Tuning an antibody against a DUF2218 protein

The starting design is an antibody Fv that sits against a DUF2218 domain-containing protein from Alphaproteobacteria. Its heavy domain, VH, meets the target's helices and nearby loops, while its light domain, VL, lies across strands and loops.

Target sequence: MTETLTYQTGTFTTDHASKYLQQLCKHFAHKIEVEYDPSSARMALPTGPATLAADGDRLTARISGADDAALDRARHIIDDHLKRFAHRENFEAMDWQAA

Starting design: VH: EVQLVQSGAEVKKPGASVKVSCKASGYTFTDYAMHWVRQAPGQGLEWIGGIKPYFGIGFYRRKFQGRVTMTADTSTSTVYMELSSLRSEDTAVYYCARGYTGSGLTPGYWGQGTLVTVSS VL: DVQVTQSPSSLSASVGDRVTITCRSSQSVSPFGFRPRVSWYLHKPGKAPQLLIYENSKRASGVPDRFSGSGSGTDFTLTISSLQPEDFATYYCQQYLGFNITFGQGTKVEIK

The two are predicted to dock like this:
Amino acid sequence: MTETLTYQTGTFTTDHASKYLQQLCKHFAHKIEVEYDPSSARMALPTGPATLAADGDRLTARISGADDAALDRARHIIDDHLKRFAHRENFEAMDWQAA
Amino acid sequence: EVQLVQSGAEVKKPGASVKVSCKASGYTFTDYAMHWVRQAPGQGLEWIGGIKPYFGIGFYRRKFQGRVTMTADTSTSTVYMELSSLRSEDTAVYYCARGYTGSGLTPGYWGQGTLVTVSS
Amino acid sequence: DVQVTQSPSSLSASVGDRVTITCRSSQSVSPFGFRPRVSWYLHKPGKAPQLLIYENSKRASGVPDRFSGSGSGTDFTLTISSLQPEDFATYYCQQYLGFNITFGQGTKVEIK
Repeated sequence: MTETLTYQTGTFTTDHASKYLQQLCKHFAHKIEVEYDPSSARMALPTGPATLAADGDRLTARISGADDAALDRARHIIDDHLKRFAHRENFEAMDWQAA
Repeated sequence: EVQLVQSGAEVKKPGASVKVSCKASGYTFTDYAMHWVRQAPGQGLEWIGGIKPYFGIGFYRRKFQGRVTMTADTSTSTVYMELSSLRSEDTAVYYCARGYTGSGLTPGYWGQGTLVTVSS
Repeated sequence: DVQVTQSPSSLSASVGDRVTITCRSSQSVSPFGFRPRVSWYLHKPGKAPQLLIYENSKRASGVPDRFSGSGSGTDFTLTISSLQPEDFATYYCQQYLGFNITFGQGTKVEIK
């Protein structure tokens, strides 16, 4: 039957929001189902679907998962890849909040 | 050349567990999902679950959730499927199958199959 | 769960016939905007399934062009334009929608 997903939203303030969105999507497009443009994306992460938005200087990620363990893995997937792309900004993690 | 070589046939009693291996070669192991699909005698194909080795994350059909675990060992390019609390209706040929494309979830290249027989 | 229903369950045909098998998804789009991706397999007893069509309409490598797939939304079709002796087999559709993966129940194509 239907499984209930829980959500979290992460934000990252950066002048390069659209660049990072596109870098994430280009990287994942060979590994999972991804659809994106310069300002928005959806990705079929194995932990649950995720969306991204780039709006001015804000990169937003909305992740989903069946439980906190899935959400934790999804946070790490996003944060670890952003660490590589945004290393010059000393990025460590998005500001994650319950949805 | 993509090759998937599975471990040999198993005979198990009800209540036991079985762990089937699938050793992959001929491609970049972490670029593709590995699926497990079974066929019981006289029945159609049934997808059990899969794993994306890049993420180290299994994803399972709901009816198997809680009694199946899939793991990947990137150092040996081997995927394992463990099915616990076996019942007679778990008697089937179990196939591993690599995704046909990297991003899609279409089993495309199949192993030779492993017969698992559950009998008292 | 997203279901897929395959029809017919069986059919009888002669060499040279056009054969059409259908597969219907219970959803045309997930809440997150993903759409069904359908694949078709040929399966003979004692052998692993053989992929024919993936992502609705793309032929897998080495598959003869008498096999074609079509469809969108919820309705998908495998067509064999001129049945050959080696095509008598059971055919399965397989769908994924996100990480929801299911096989149809199969269509047995038998010699008339």

Every structure and outcome here is a computed prediction, with no binding experiment behind it. Residues are numbered sequentially along each chain, not by an antibody scheme.

In VH, Lys52 hydrogen-bonds to the backbone of target Lys31, and Tyr54 to target His27 and His81. VH Phe55 rests among target Phe28, Ile32, Pro46 and Ile77. In VL, Phe32, Phe34 and Phe99 cover the adjoining surface, and Arg37 forms a salt bridge with target Glu33. Each mutant is built on the best design so far, the incumbent, and compared with it.

The first mutant pairs VH D31L with VL F99W. The aspartate grazes target His30, and the phenylalanine lies against target Ala44, Leu45 and Pro46. Predicted affinity falls sharply, and no reliable pose emerges. Tryptophan may be too bulky for that loop, though either change could be responsible.

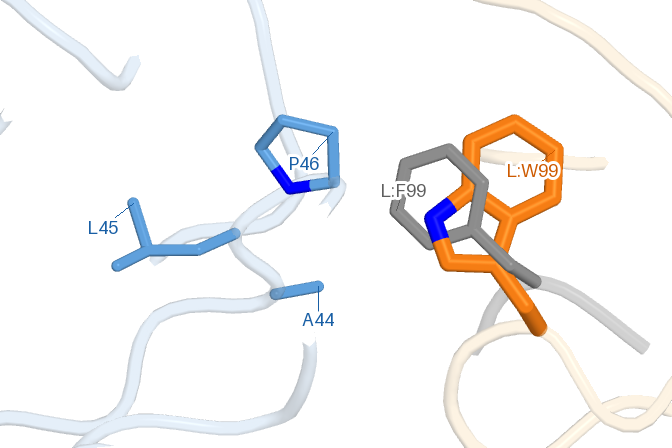
VL F99W beside target Ala44, Leu45 and Pro46, with the old side chain gray, the new one orange and target residues blue. These views use one predicted model apiece and draw its polar contacts as dashes; the text follows the consensus of the predictions, so the two can differ.

Next come VH Y54E, VL F32I and VL F99I. The tyrosine bonds to the target histidines, VL Phe32 touches target Tyr7 and Pro49, and VL Phe99 covers the loop around target Leu45. The predicted loss is large, with no trustworthy placement. Removing these rings together probably sacrifices too much packing.

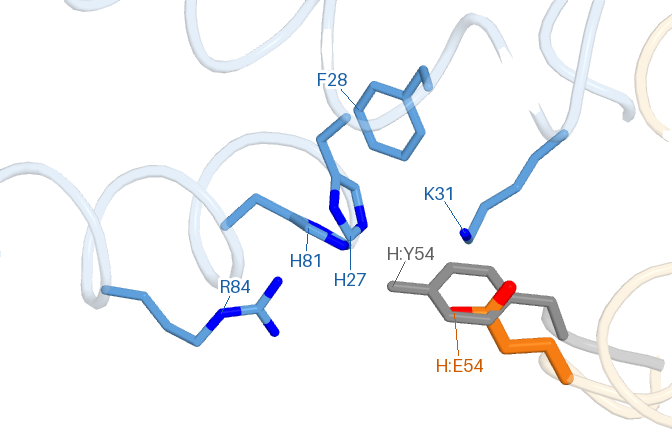
VH Y54E, overlaid on the earlier pose, near target His27, Lys31 and His81.

VH Y54D replaces the same tyrosine, while VL F34W enlarges a ring touching target Glu33, Arg42, Met43 and Ala44. This mutant underperforms badly in silico, and its pose is uncertain. Aspartate is probably too short to reach the histidines, and the tryptophan may also fit poorly.

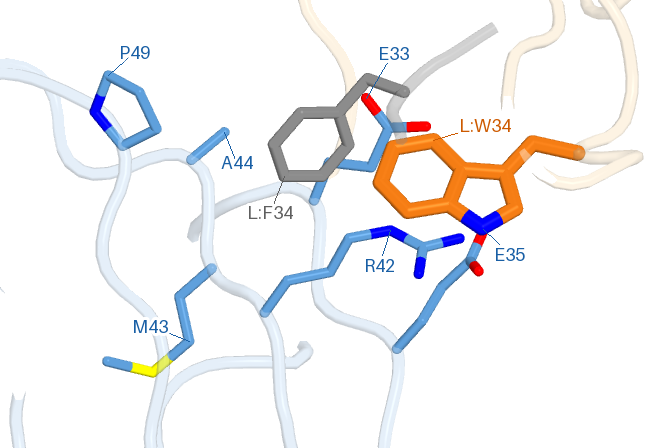
VL F34W, overlaid on the earlier pose, near target Glu33, Arg42, Met43 and Ala44.

Another mutant combines VH K52Y, Y54F and S103T. The lysine contacts target Lys31 and Ile32, the tyrosine bonds to the histidines, and the serine touches target His30 and Ile32. It is far inferior by the score. No dependable pose shows why, but lost hydrogen bonds are a plausible cause.

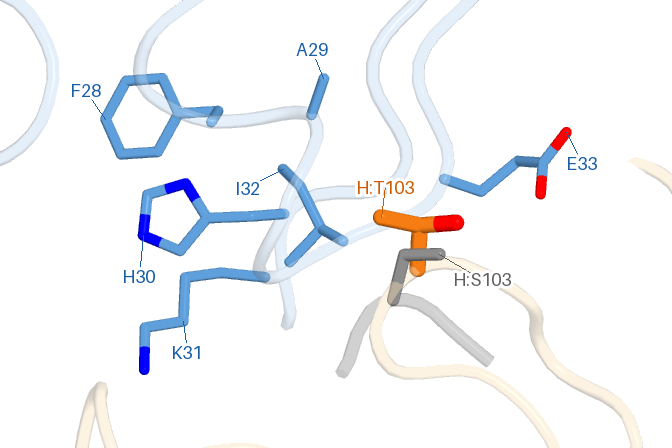
VH S103T beside target His30, Lys31 and Ile32.

VH K52Y alone replaces the lysine that bonds to the target Lys31 backbone. Predicted affinity falls steeply, leaving no convincing pose. This change is damaging by itself, perhaps because a rigid ring cannot reach the backbone as flexible lysine does.

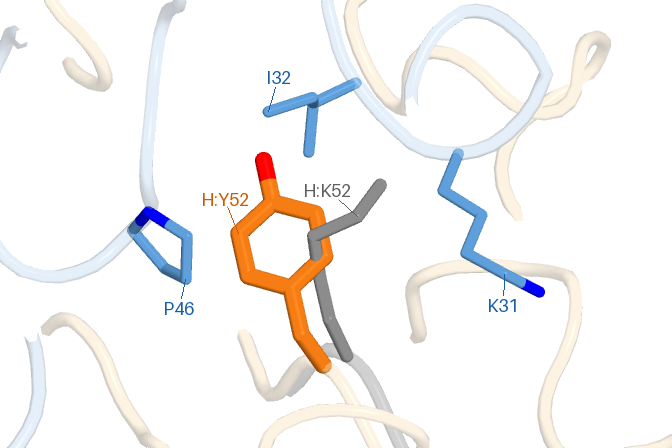
VH K52Y near target Lys31, Ile32 and Pro46.

VH F29L and G58A alter residues with no lasting target contact, while VL R37K alters the partner of target Glu33. Predicted affinity is about level, and the incumbent stays. Lysine keeps the salt bridge, suggesting that either positive side chain can serve.

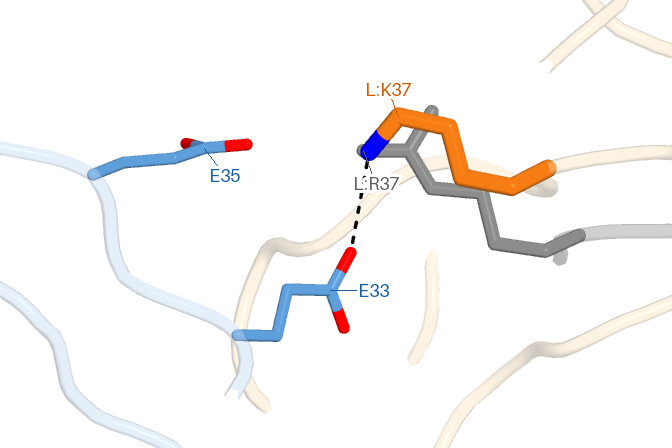
VL R37K near target Glu33 and Glu35.

VH I57V shortens a residue touching target Pro46 and Arg73, VL F32M replaces the ring against target Tyr7 and Pro49, and VL R37F replaces the arginine paired with target Glu33. The mutant is expected to be a much weaker binder and cannot be placed reliably. Phenylalanine cannot form the salt bridge, which may be part of the cost.

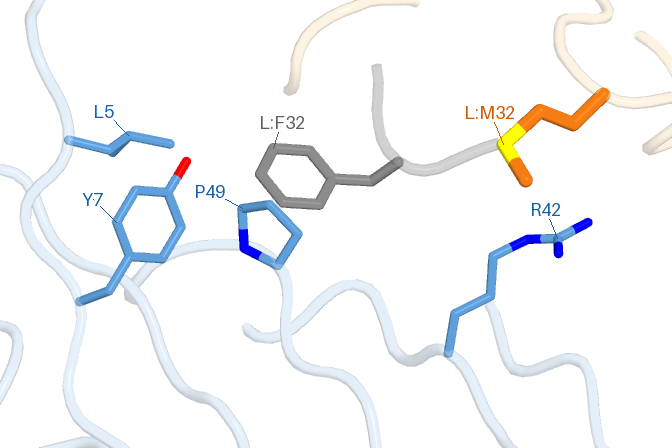
VL F32M, overlaid on the earlier pose, near target Tyr7, Arg42 and Pro49.

VH G102R comes with VL F99N. The glycine skims target His30 and Lys31, and the phenylalanine covers target Ala44, Leu45 and Pro46. Predicted affinity rises, and both changes enter the incumbent. The asparagine hydrogen-bonds to the target Leu45 backbone, while the arginine still only skims the surface. The new bond is an appealing explanation, but neither change is tested alone.

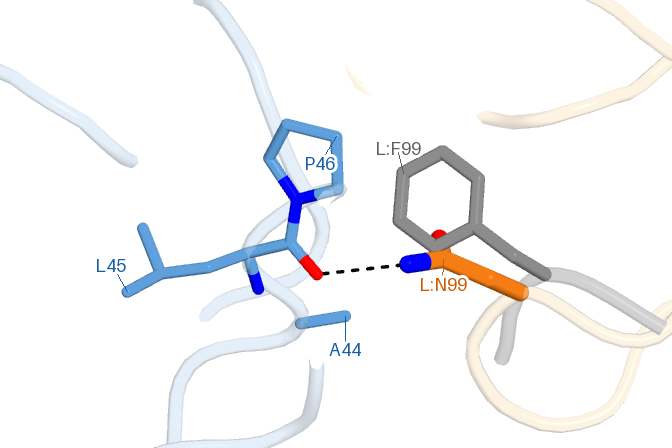
VL F99N beside target Ala44, Leu45 and Pro46.

On this new background, VH K52Y again replaces the lysine contacting target Lys31 and Ile32. The predicted loss is large. Tyrosine lies against target Ile32 and Pro46, but the backbone bond is gone and VH Phe55 loses touch with target Ile32. The ring seems to intrude on its neighbor's space.

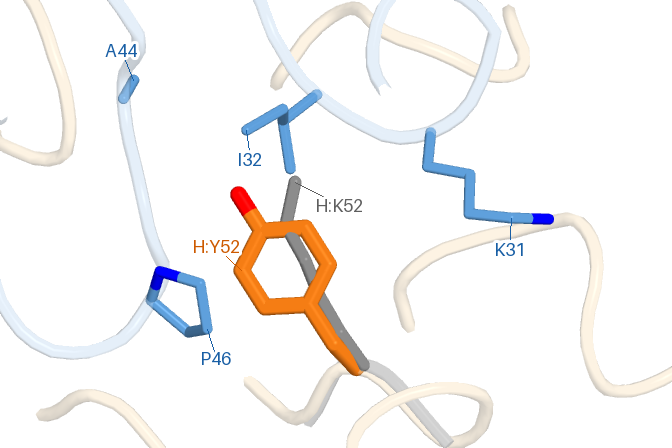
VH K52Y among target Lys31, Ile32, Ala44 and Pro46.

VL G98L adds a side chain where glycine only brushes target Glu33 and Ala44. The mutant outperforms the incumbent in silico and replaces it. Leucine settles against target Ala44 and Pro49, and VH Phe55 gains contact with target Lys31. The leucine likely covers nonpolar surface that glycine leaves unused.

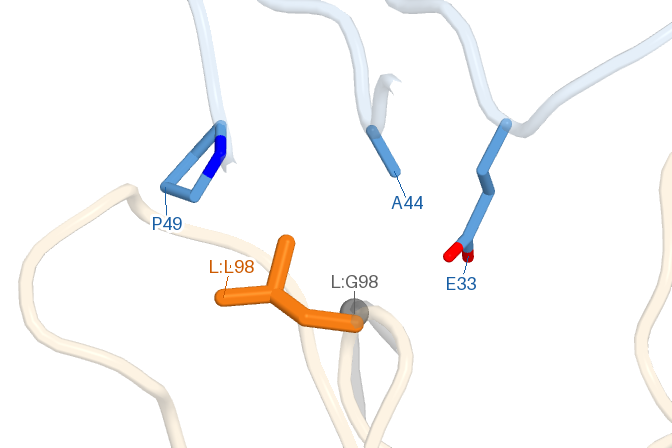
VL G98L near target Glu33, Ala44 and Pro49.

VH K52Y is now paired with VL P36K. The lysine bonds to target Lys31, and the proline makes no stable target contact. Predicted affinity falls a long way, with no credible pose. Given its history, the tyrosine could account for this alone.

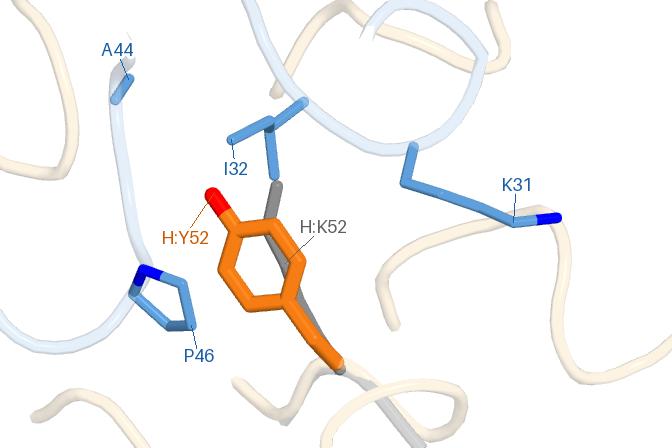
VH K52Y beside target Lys31, Ile32 and Pro46.

A related mutant carries VH K52Y and VL P36K plus VL R35K, at another position lacking steady target contact. It is far inferior by the score. The bond to target Lys31 disappears, and VH Phe55 loses target Lys31 and Ile32. New contacts, from VH Arg102 to target His30 and from VL Asn99 to the target Pro46 backbone, apparently cannot compensate.

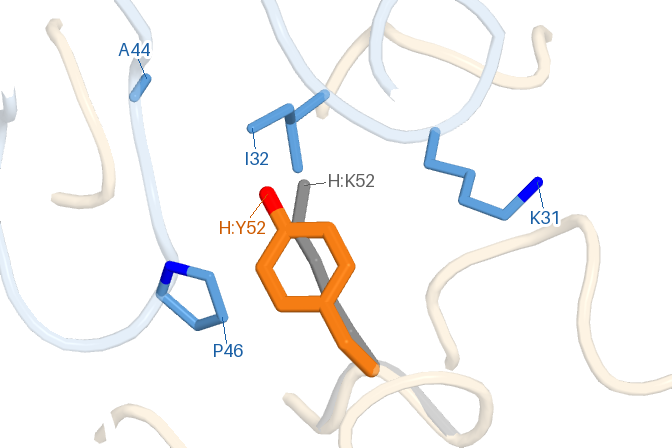
VH K52Y with target Lys31, Ile32, Ala44 and Pro46.

VH G56D, VH G99N and VL R35K all alter residues without a persistent hold on the target. The result is a predicted gain, and all three are carried forward. The aspartate just reaches target Arg73, the other two still make no steady contact, and VL Phe32 loses a contact with target Leu5. Charge attraction or altered loop shape may help, but the contacts do not really explain the gain.

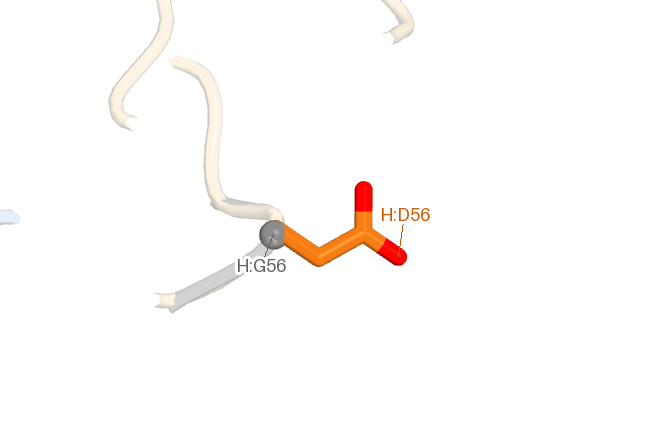
VH G56D, with no target residue close enough to draw.

VH Y54H joins VL F32R and L98F. The tyrosine bonds to target His27 and His81, the phenylalanine touches target Tyr7 and Pro49, and the leucine shares that proline. This mutant underperforms heavily in silico and has no reliable pose. Histidine's shorter reach, or charge and bulk beside the proline, could be responsible.

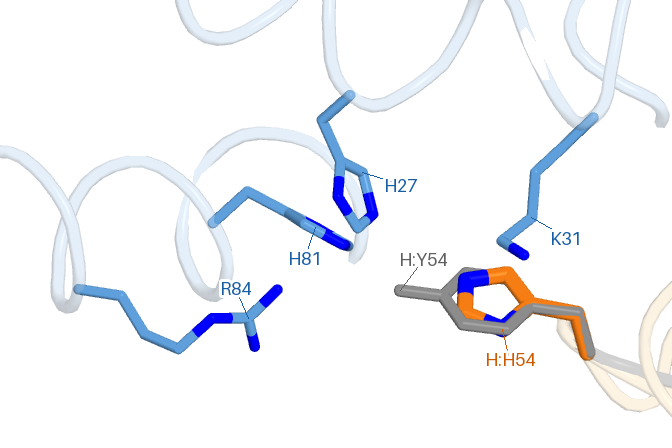
VH Y54H near target His27, Lys31 and His81.

VH R102K changes a residue grazing target His30 and Lys31, and VL F34V one lying on target Glu33, Arg42 and Met43. Predicted affinity falls sharply. Lysine grazes the same residues, but valine loses steady contact and VL Phe32 leaves target Tyr7. Target Glu33 gains a hydrogen bond from VL Tyr96 but sits near the like-charged VL Glu55. The missing ring is the likelier cause.

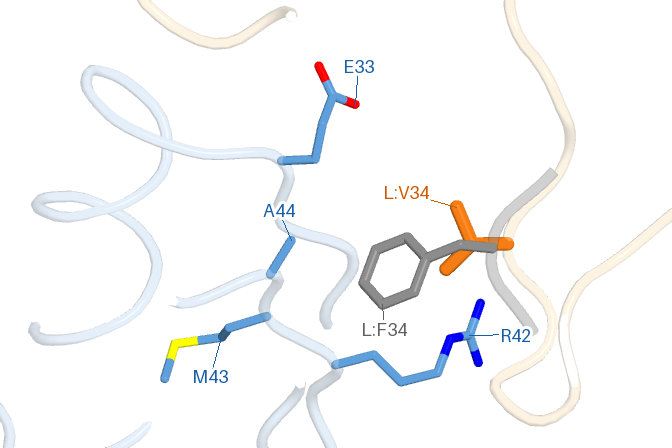
VL F34V near target Glu33, Arg42, Met43 and Ala44.

VH Y54F removes the hydroxyl from the tyrosine bonded to the histidines, while VH S103K lengthens a residue touching target Ile32. A much weaker binder is expected. Phenylalanine touches target His27, Phe28 and Lys31 without hydrogen bonding, and the lysine bonds to the target Ala29 backbone. VL Asp1 also nears the like-charged target Glu3. The lost hydroxyl probably matters, although its effect is not isolated.

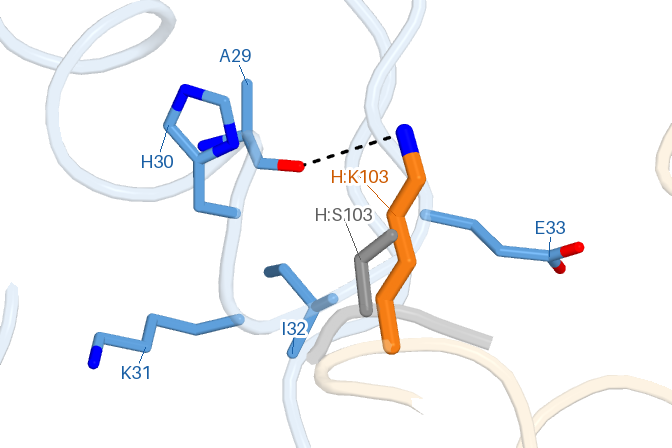
VH S103K beside target Ala29, Lys31 and Ile32.

VH Y54L replaces that same tyrosine, and VH I57F an isoleucine touching target Pro46, Thr47 and Arg73. The predicted loss is large. Phenylalanine keeps those neighbors and adds target Ala70, but leucine retains only target Lys31. Extra packing seems a poor exchange for the bonds to the histidines.

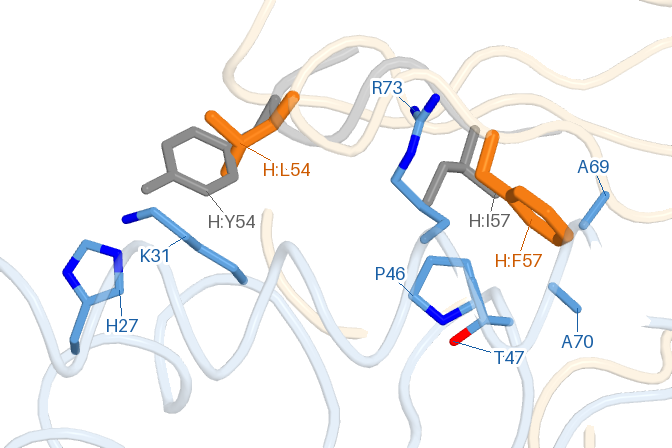
VH I57F and Y54L near target His27, Lys31, Pro46, Ala70 and Arg73.

VL N100D puts a charge where asparagine has no regular target contact. The mutant roughly ties by the score, so the incumbent stands. VL Phe32 regains target Leu5, but the aspartate remains unengaged, which may be why little changes.

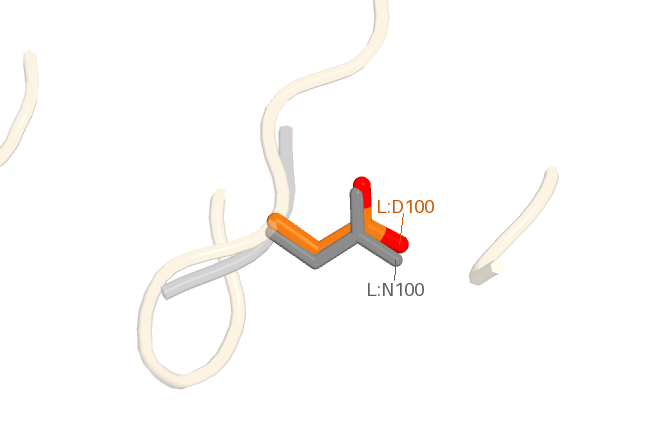
VL N100D, with no target residue near enough to draw.

The best design overall carries VH G56D, G99N and G102R with VL R35K, G98L and F99N. Its interface is confidently modelled, and it is expected to be a much stronger binder than the start.

Final design: VH: EVQLVQSGAEVKKPGASVKVSCKASGYTFTDYAMHWVRQAPGQGLEWIGGIKPYFDIGFYRRKFQGRVTMTADTSTSTVYMELSSLRSEDTAVYYCARNYTRSGLTPGYWGQGTLVTVSS VL: DVQVTQSPSSLSASVGDRVTITCRSSQSVSPFGFKPRVSWYLHKPGKAPQLLIYENSKRASGVPDRFSGSGSGTDFTLTISSLQPEDFATYYCQQYLLNNITFGQGTKVEIK

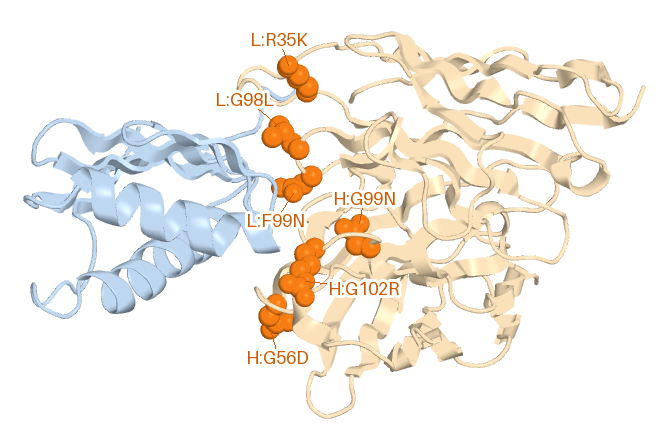
The final complex, with the target pale blue, the binder pale orange and side chains that differ from the start as orange spheres.

Against this target, the predictions favor keeping the VH core: Lys52 to reach the target Lys31 backbone, Tyr54 to bond with target His27 and His81, and hydrophobic Phe55 and Ile57 around target Pro46. In VL, they favor phenylalanines at 32 and 34, a positive residue at 37 facing target Glu33, and leucine at 98 against target Pro49. A small polar asparagine at VL 99 appears to suit the target Leu45 backbone, though it shares its credit with VH Arg102.

The clearest thing to avoid is tyrosine at VH 52. Every mutant that replaces VH Tyr54, VL Phe32 or VL Phe34, or removes the charge at VL 37, also brings a large predicted loss, always alongside other changes. The predictions favor leaving those anchors in place and adding contacts around them.